# Side-chain replacements in a minibinder against 3-dehydroquinate synthase

Target, 3-dehydroquinate synthase: MAADERENGQRALLNLGHTFGHAIEAHMGYGNWLHGEAIAAGMVMAARTAERLGQFQAQETDRIIALFLRAGLPVHGPEAMSAEMYLPHMMRDKKVLAGELRLVLPLSIGRSEVRGSVAHDMVLAAINDCQQS

Starting binder: SDSDDEIEEALEILKRFAEASKDESVKFSEEKVEELVEAYKILKRSIKDDEILDWLVSTLIRAIFFKFNVDDQ

A model of the two together, with the target as the first chain:
């Protein structure tokens, strides 16, 4: 039924950025970043992961980043948090089975999916794309 | 500086976006999203409560990533 697929896509969209953002919150500790700030940075990381998978356009990510920056929201992960530091937190998410990551990743603005079996090296590369130079 | 009228207008803009965002079919033009960003900046300067600020940020990032319609460029 088309309604069920649409409803599942809407539920996935609500979790966009959360696996990455939760890792930031867990690593930094409560009080250092607002939850919404961690999710904002996490959304950029999810978008960069989706770009590397070939399912999301870099120019859409750049447009989102421009708006986040105008709002004064973070678009990078914390300076002290290397990409390797994300994986332990992300793997404790109950969406991770058999040592592979299941991530909510965008297909376009407003459309997301749960993508299974995302390789760790792909995720590390995407996080590194979001580090400040 | 922000007057009471500017703050009230910004709150109204944010409330309309928050309510509209409940409708799964609603999308926002780039102009509407930019309007929301500017309203958020006014409210951020005026509000000190971290829980309210976090609600504002969550509302904003959802509007930007979930409801922004780039297909009509």

All structures and binding outcomes here were computed, with no experimental measurement behind them.

## 1. Asp50→Arg

The verdict on Asp50→Arg was that predicted binding improved. In the binder's third helix, aspartate had touched target Leu34; arginine kept that contact and also reached target Gly31, so its greater length may have helped. This design became the template, the best binder so far and the basis for further replacements.

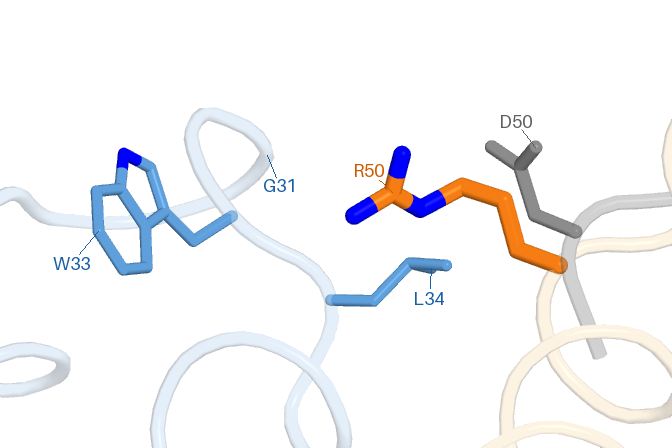
Asp50→Arg, with the old side chain in gray, the new one in orange, and target Gly31, Trp33 and Leu34 in blue. Throughout, dashed lines are the polar contacts of just the one model drawn; the text counts only contacts that most of the models share.

## 2. Ile61→Met + Phe65→Ile + Phe66→Leu

Ile61→Met + Phe65→Ile + Phe66→Leu yielded a binder predicted to grip the target far less firmly than the template. The original third-helix residues had covered a hydrophobic target surface including Leu13, Leu16, Ile39 and Met43. The design could not be placed reliably, although all three replacements were nonpolar, suggesting that shape mattered as well.

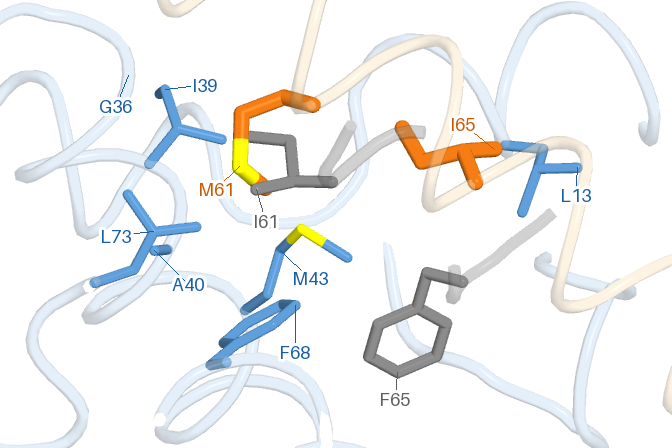
Phe65→Ile and Ile61→Met near target Leu13, Ile39, Met43 and Phe68.

## 3. Val37→Ile + Asp54→Glu

The outcome of Val37→Ile + Asp54→Glu for modelled target engagement was an improvement. In the binder's second helix, residue 37 kept its contact with target Ala71 and exchanged Arg70 for Leu67, a natural partner for isoleucine. Binder Glu54 preserved aspartate's hydrogen bonds to the backbone of target His35 and Gly36 while also reaching Leu34.

Binder Lys41 and Arg50 gained hydrogen bonds to the target backbone at Arg70 and Trp33, respectively. Neither replacement could be credited alone, and both entered the template.

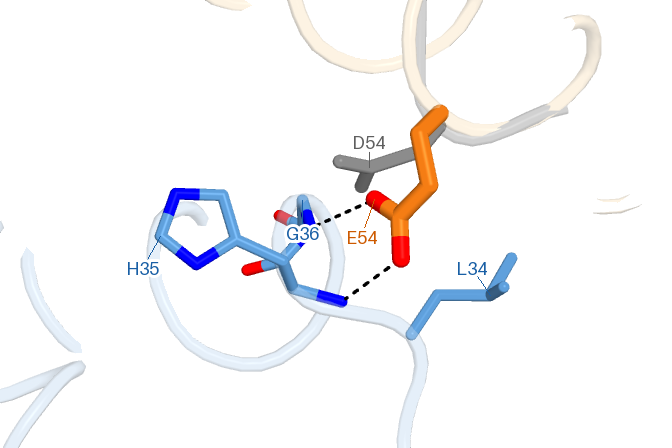
Asp54→Glu beside target Leu34, His35 and Gly36.

## 4. Phe65→Val

When evaluated, Phe65→Val hurt predicted binding severely. The ring had nestled among target Leu16, Met43, Ala47, Phe56, Ile64 and Pro106, whereas valine reached only target Met43 and Phe68. The backbone hydrogen bond to target Gly110 survived, and binder Lys44 gained a salt bridge to target Glu37, but these apparently could not offset an underfilled pocket. Phe65 was retained.

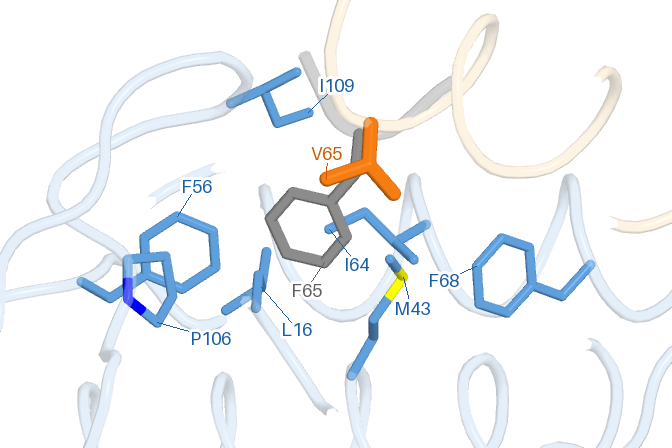
Phe65→Val among target Leu16, Met43, Phe56, Ile64 and Pro106.

## 5. Phe65→Ile

As a result of Phe65→Ile, computed affinity fell sharply. Isoleucine kept the backbone bond to target Gly110 and touched Leu13, Met43 and Ile64, but missed the target's Leu16, Ala47, Phe56 and Pro106. As with valine, binder Phe66 also lost target Leu16. A branched aliphatic group seemed a poor substitute for the broad ring, which stayed in the template.

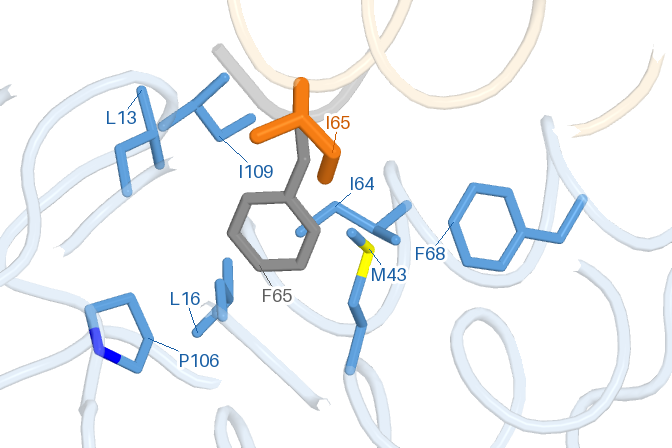
Phe65→Ile among target Leu13, Leu16, Met43 and Ile64.

## 6. Glu54→Pro + Asn69→Gln

For Glu54→Pro + Asn69→Gln, the finding was a steep deterioration in predicted binding. Binder Glu54 had bonded to the backbone of target His35 and Gly36, while the binder's loop residue Asn69 only grazed target Arg63. No dependable complex emerged, and the pair was dropped. Proline cannot supply those side-chain bonds and may also have distorted the third helix.

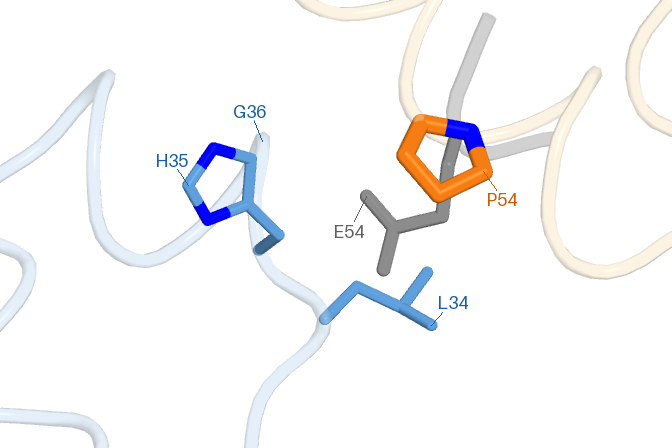
Glu54→Pro beside target Leu34, His35 and Gly36.

## 7. Arg50→Gly + Glu54→Asp + Ile61→Val

Arg50→Gly + Glu54→Asp + Ile61→Val gave a binder expected to hold the target much less firmly. Glycine lost the hydrogen bond to target Trp33, and aspartate kept its bonds to the target backbone but no longer reached Leu34. Valine touched target Ala40 and Met43, giving up Ile39 and Phe68. Shortening all three side chains probably thinned the packing, and none of the changes was kept.

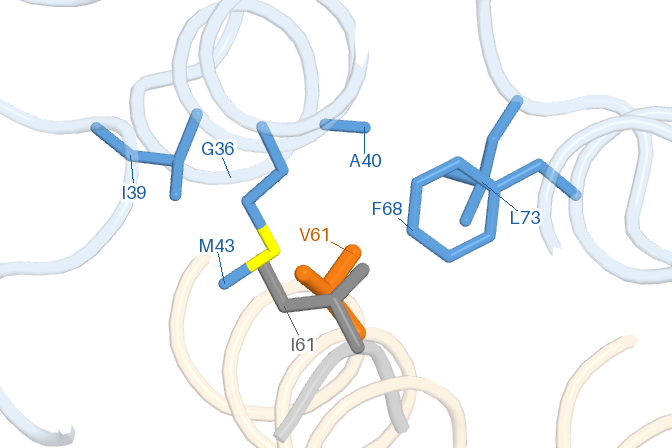
Ile61→Val near target Ile39, Ala40, Met43 and Phe68.

## 8. Ile37→Val + Glu54→Leu

The effect of Ile37→Val + Glu54→Leu on computed engagement was a large loss. The binder's position became uncertain, and the template stood. Valine had been accommodated at position 37 earlier, so suspicion fell on leucine, whose side chain cannot accept hydrogen bonds from target His35 and Gly36. The paired change left that inference unproven.

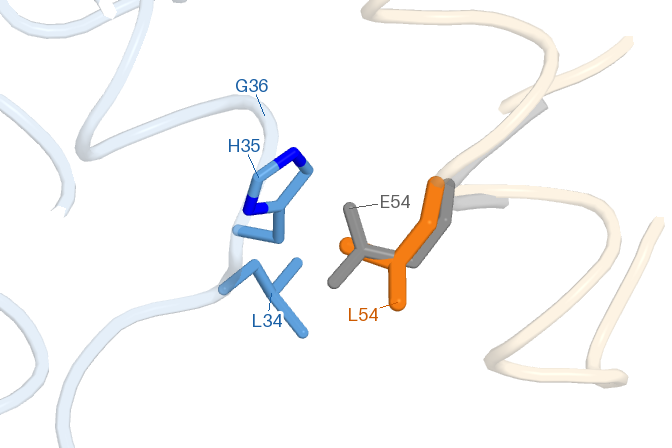
Glu54→Leu beside target Leu34, His35 and Gly36.

## 9. Leu53→Asn + Ile64→Ser

On evaluation, Leu53→Asn + Ile64→Ser greatly impaired modelled binding. In the third helix, binder Leu53 had only brushed target Leu34, but binder Ile64 had rested against the target's Ile64, Leu67 and Phe68. A small polar serine would plausibly cover that greasy patch poorly, though no trustworthy arrangement was available to show it. Both replacements were discarded.

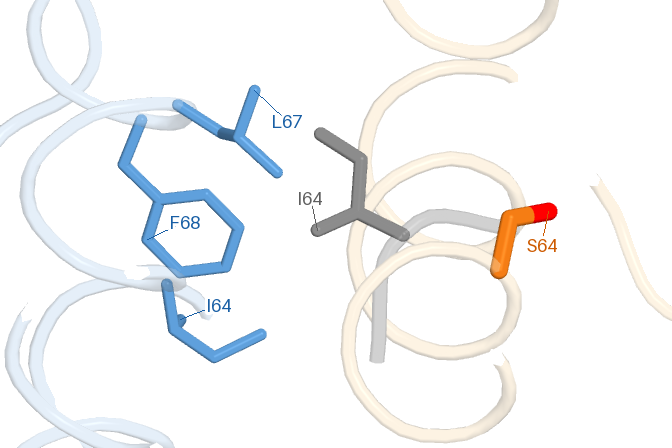
Ile64→Ser, with the variant laid onto the template's pose, near target Ile64, Leu67 and Phe68.

## 10. Ile61→Met

With Ile61→Met alone, predicted affinity dropped steeply. Methionine kept target Ile39 and Met43 and added Gly36 and Ala40, but lost target Phe68. One helical turn away, binder Phe65 lost target Phe56. The longer, flexible chain may have unsettled the seating of its neighbor, and isoleucine remained.

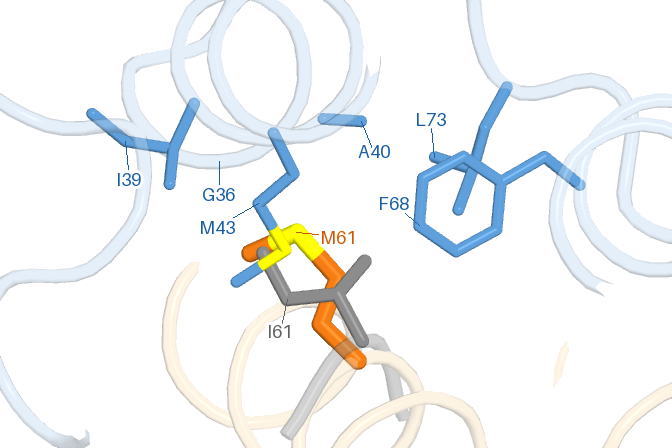
Ile61→Met among target Gly36, Ile39, Ala40, Met43 and Phe68.

## 11. Arg62→Leu + Phe66→Val

The verdict on Arg62→Leu + Phe66→Val was that computed binding deteriorated greatly. Binder Arg62 had been only marginally in touch with target Leu14, and leucine found no lasting partner. Binder Phe66 had spanned target Leu13 and Leu16, whereas valine reached just Leu13. Reduced hydrophobic coverage was a likely cause, though it was not isolated. The template was unchanged.

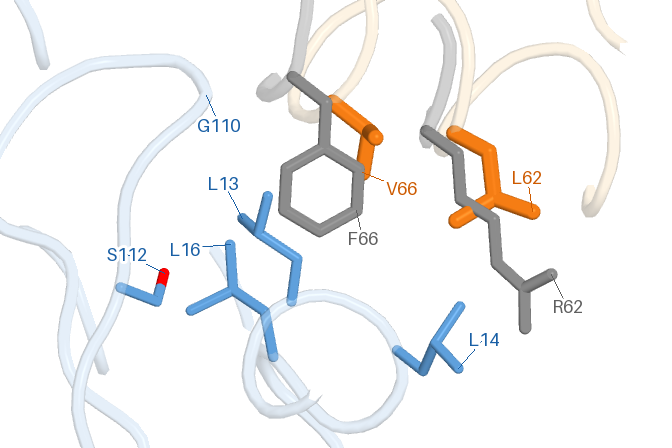
Phe66→Val and Arg62→Leu near target Leu13, Leu14 and Leu16.

## 12. Glu34→Val + Arg50→Ile

Glu34→Val + Arg50→Ile yielded a binder predicted to grip about as firmly as the template. Valine, in the second helix, still lay against target Arg70 but could not form glutamate's salt bridge; binder Glu38 formed one instead. Isoleucine kept contact with target Leu34 without the hydrogen bond to Trp33. The substitute bridge and preserved packing may have cushioned the losses. Neither replacement was carried forward.

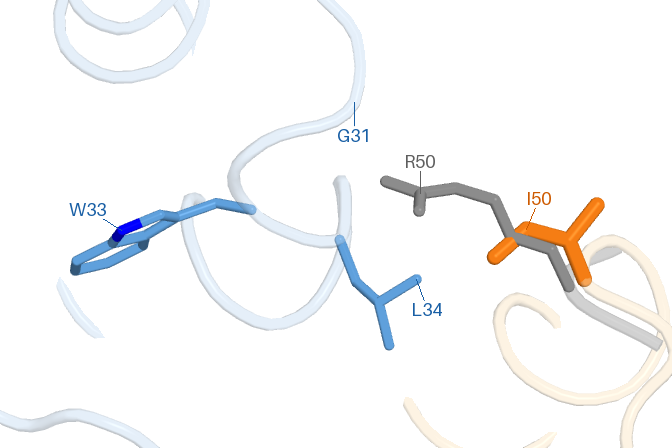
Arg50→Ile beside target Gly31, Trp33 and Leu34.

## 13. Val57→Phe + Asn69→Ile

The outcome of Val57→Phe + Asn69→Ile for predicted engagement was a heavy loss. Binder Val57, in the third helix, had sat against target Gly36, while Asn69 merely skimmed target Arg63. Glycine allows a helix to approach closely, perhaps leaving no room for a phenyl ring, but the complex was too uncertain to confirm crowding. The pair was set aside.

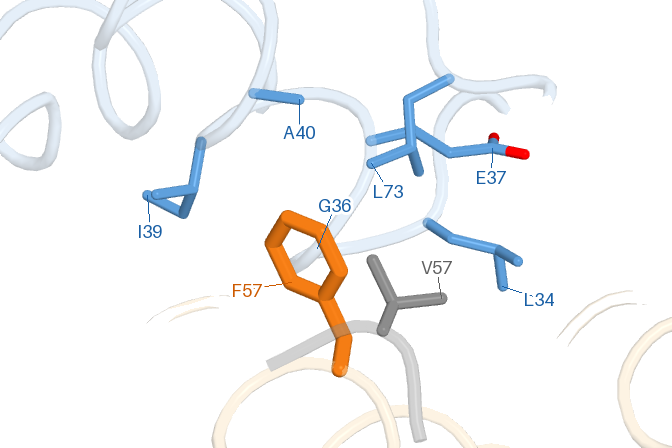
Val57→Phe near target Gly36, Glu37, Ile39 and Leu73.

## 14. Asn69→Tyr

Evaluated by itself, Asn69→Tyr badly hurt modelled binding and was not kept. This loop position traded a glancing contact with target Arg63 for one with Ile109. Elsewhere, binder Glu30 lost its salt bridge to target Arg63, and binder Phe66 lost target Leu16. The local contacts did not explain so large an effect, which may have been indirect.

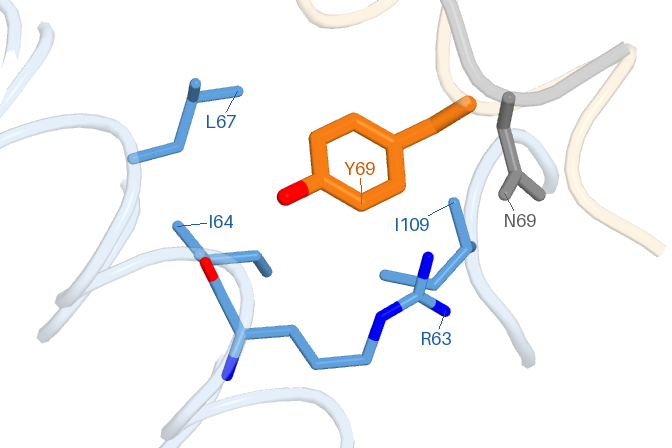
Asn69→Tyr, with the old binder laid onto the new pose, near target Arg63, Ile64, Leu67 and Ile109.

## 15. Ile37→Thr + Phe66→Tyr

As a result of Ile37→Thr + Phe66→Tyr, expected affinity decreased sharply. Binder Ile37 had lain on target Leu67 and Ala71, and binder Phe66 on target Leu13 and Leu16. Each replacement brought a hydroxyl to a nonpolar contact, where burial could be costly. With no credible binding geometry, that explanation remained tentative, and the template stood.

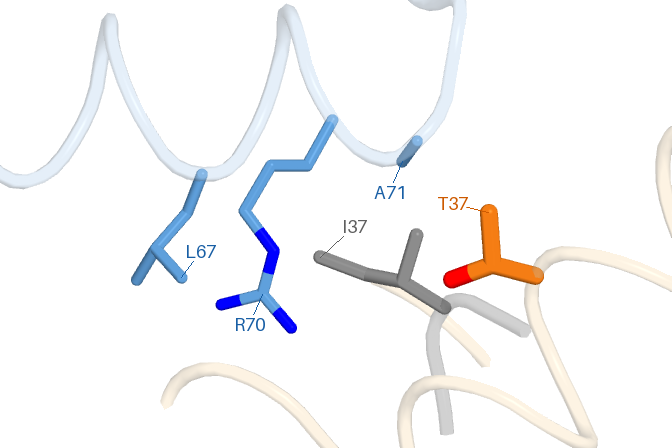
Ile37→Thr beside target Leu67, Arg70 and Ala71.

## 16. Glu30→Gln + Ile37→Phe + Arg50→Met

For Glu30→Gln + Ile37→Phe + Arg50→Met, the conclusion was that predicted binding became far weaker. Glutamine removed the charge that had paired with target Arg63, methionine lacked arginine's hydrogen-bond donors for target Trp33, and phenylalanine may have crowded target Leu67 and Ala71. These effects could not be separated, and the design, which had no reliable placement, was dropped.

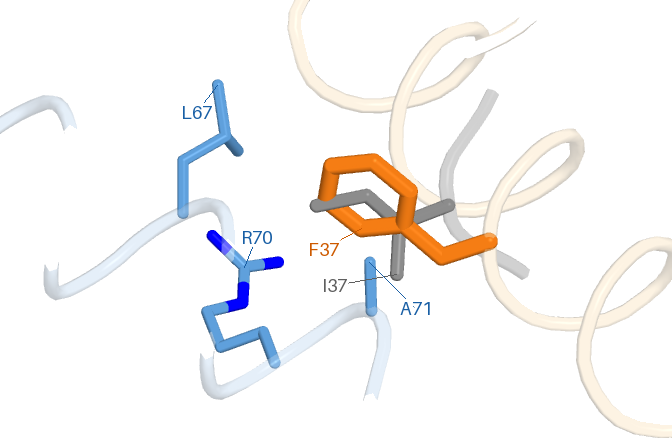
Ile37→Phe beside target Leu67, Arg70 and Ala71.

## 17. Arg50→Ser

Arg50→Ser produced a binder modelled to hold the target less firmly. Arginine had bonded to the backbone of target Trp33 and leaned on Leu34, whereas serine made no persistent contact. Given the tolerance of isoleucine in design 12, the lost packing may have mattered more than the lost charge. Arg50 stayed.

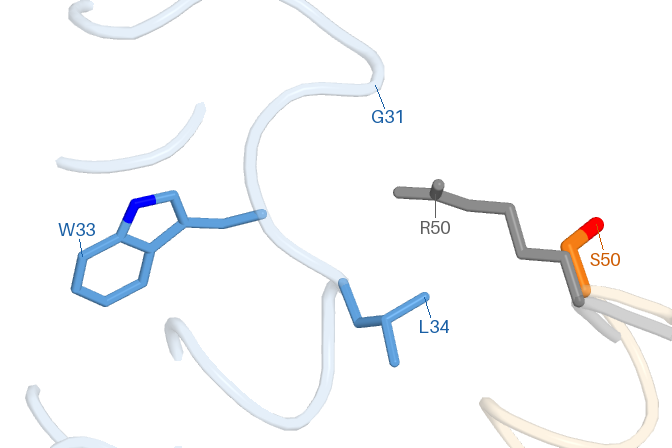
Arg50→Ser beside target Gly31, Trp33 and Leu34.

## 18. Arg45→Glu + Leu53→Arg + Phe68→Leu

The effect of Arg45→Glu + Leu53→Arg + Phe68→Leu on computed engagement was an improvement. Before and after, binder residue 45 in the second helix had no stable target partner, and residue 53 only brushed target Leu34. In the loop following the third helix, Leu68 kept the ring's contacts with target Leu67 and Ile109 but gave up Arg63. The contacts did not explain the gain. All three replacements entered the template.

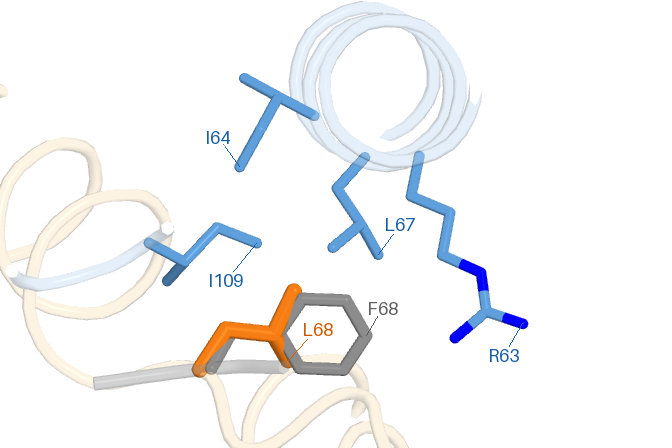
Binder Phe68→Leu near target Arg63, Ile64, Leu67 and Ile109.

## The resulting binder and what the target favors

Design 18 was the best overall, with predicted binding far better than at the start and a confidently modelled interface. It carried Val37→Ile + Arg45→Glu + Asp50→Arg + Leu53→Arg + Asp54→Glu + Phe68→Leu.

Final binder: SDSDDEIEEALEILKRFAEASKDESVKFSEEKVEELIEAYKILKESIKDREIREWLVSTLIRAIFFKLNVDDQ

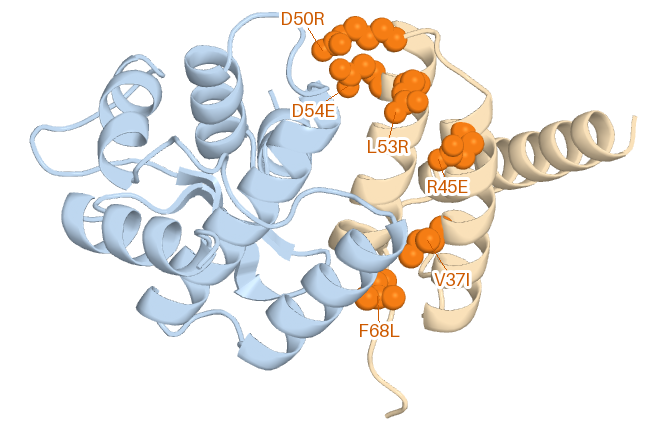
The whole final complex, with the target in pale blue, the binder in pale orange, and side chains that differ from the start as orange spheres.

The predictions favored a closely fitted hydrophobic face on the binder's third helix. The clearest cases were aromatic Phe65, in the pocket lined by target Leu16, Met43 and Phe56, and branched Ile61 beside it. Combined replacements also pointed, less directly, to a compact Val57, a nonpolar Ile64 and a phenyl ring at 66.

Along the target's Trp33 to Gly36 stretch, they favored a carboxylate at binder position 54 to accept backbone hydrogen bonds, and a side chain at 50 large enough to cover target Leu34, with arginine also bonding to the backbone. On the binder's second helix, the best design placed Ile37 against target Leu67 and Ala71, with Glu34 and Glu38 facing target Arg70. Leucine sufficed at binder position 68, at least alongside its companion replacements.

The predictions disfavored smaller aliphatic residues at binder position 65, methionine at 61, serine at 50 and tyrosine at 69. They also disfavored combinations that removed the carboxylate at 54, put rings at 37 or 57, or brought polar groups onto the hydrophobic face.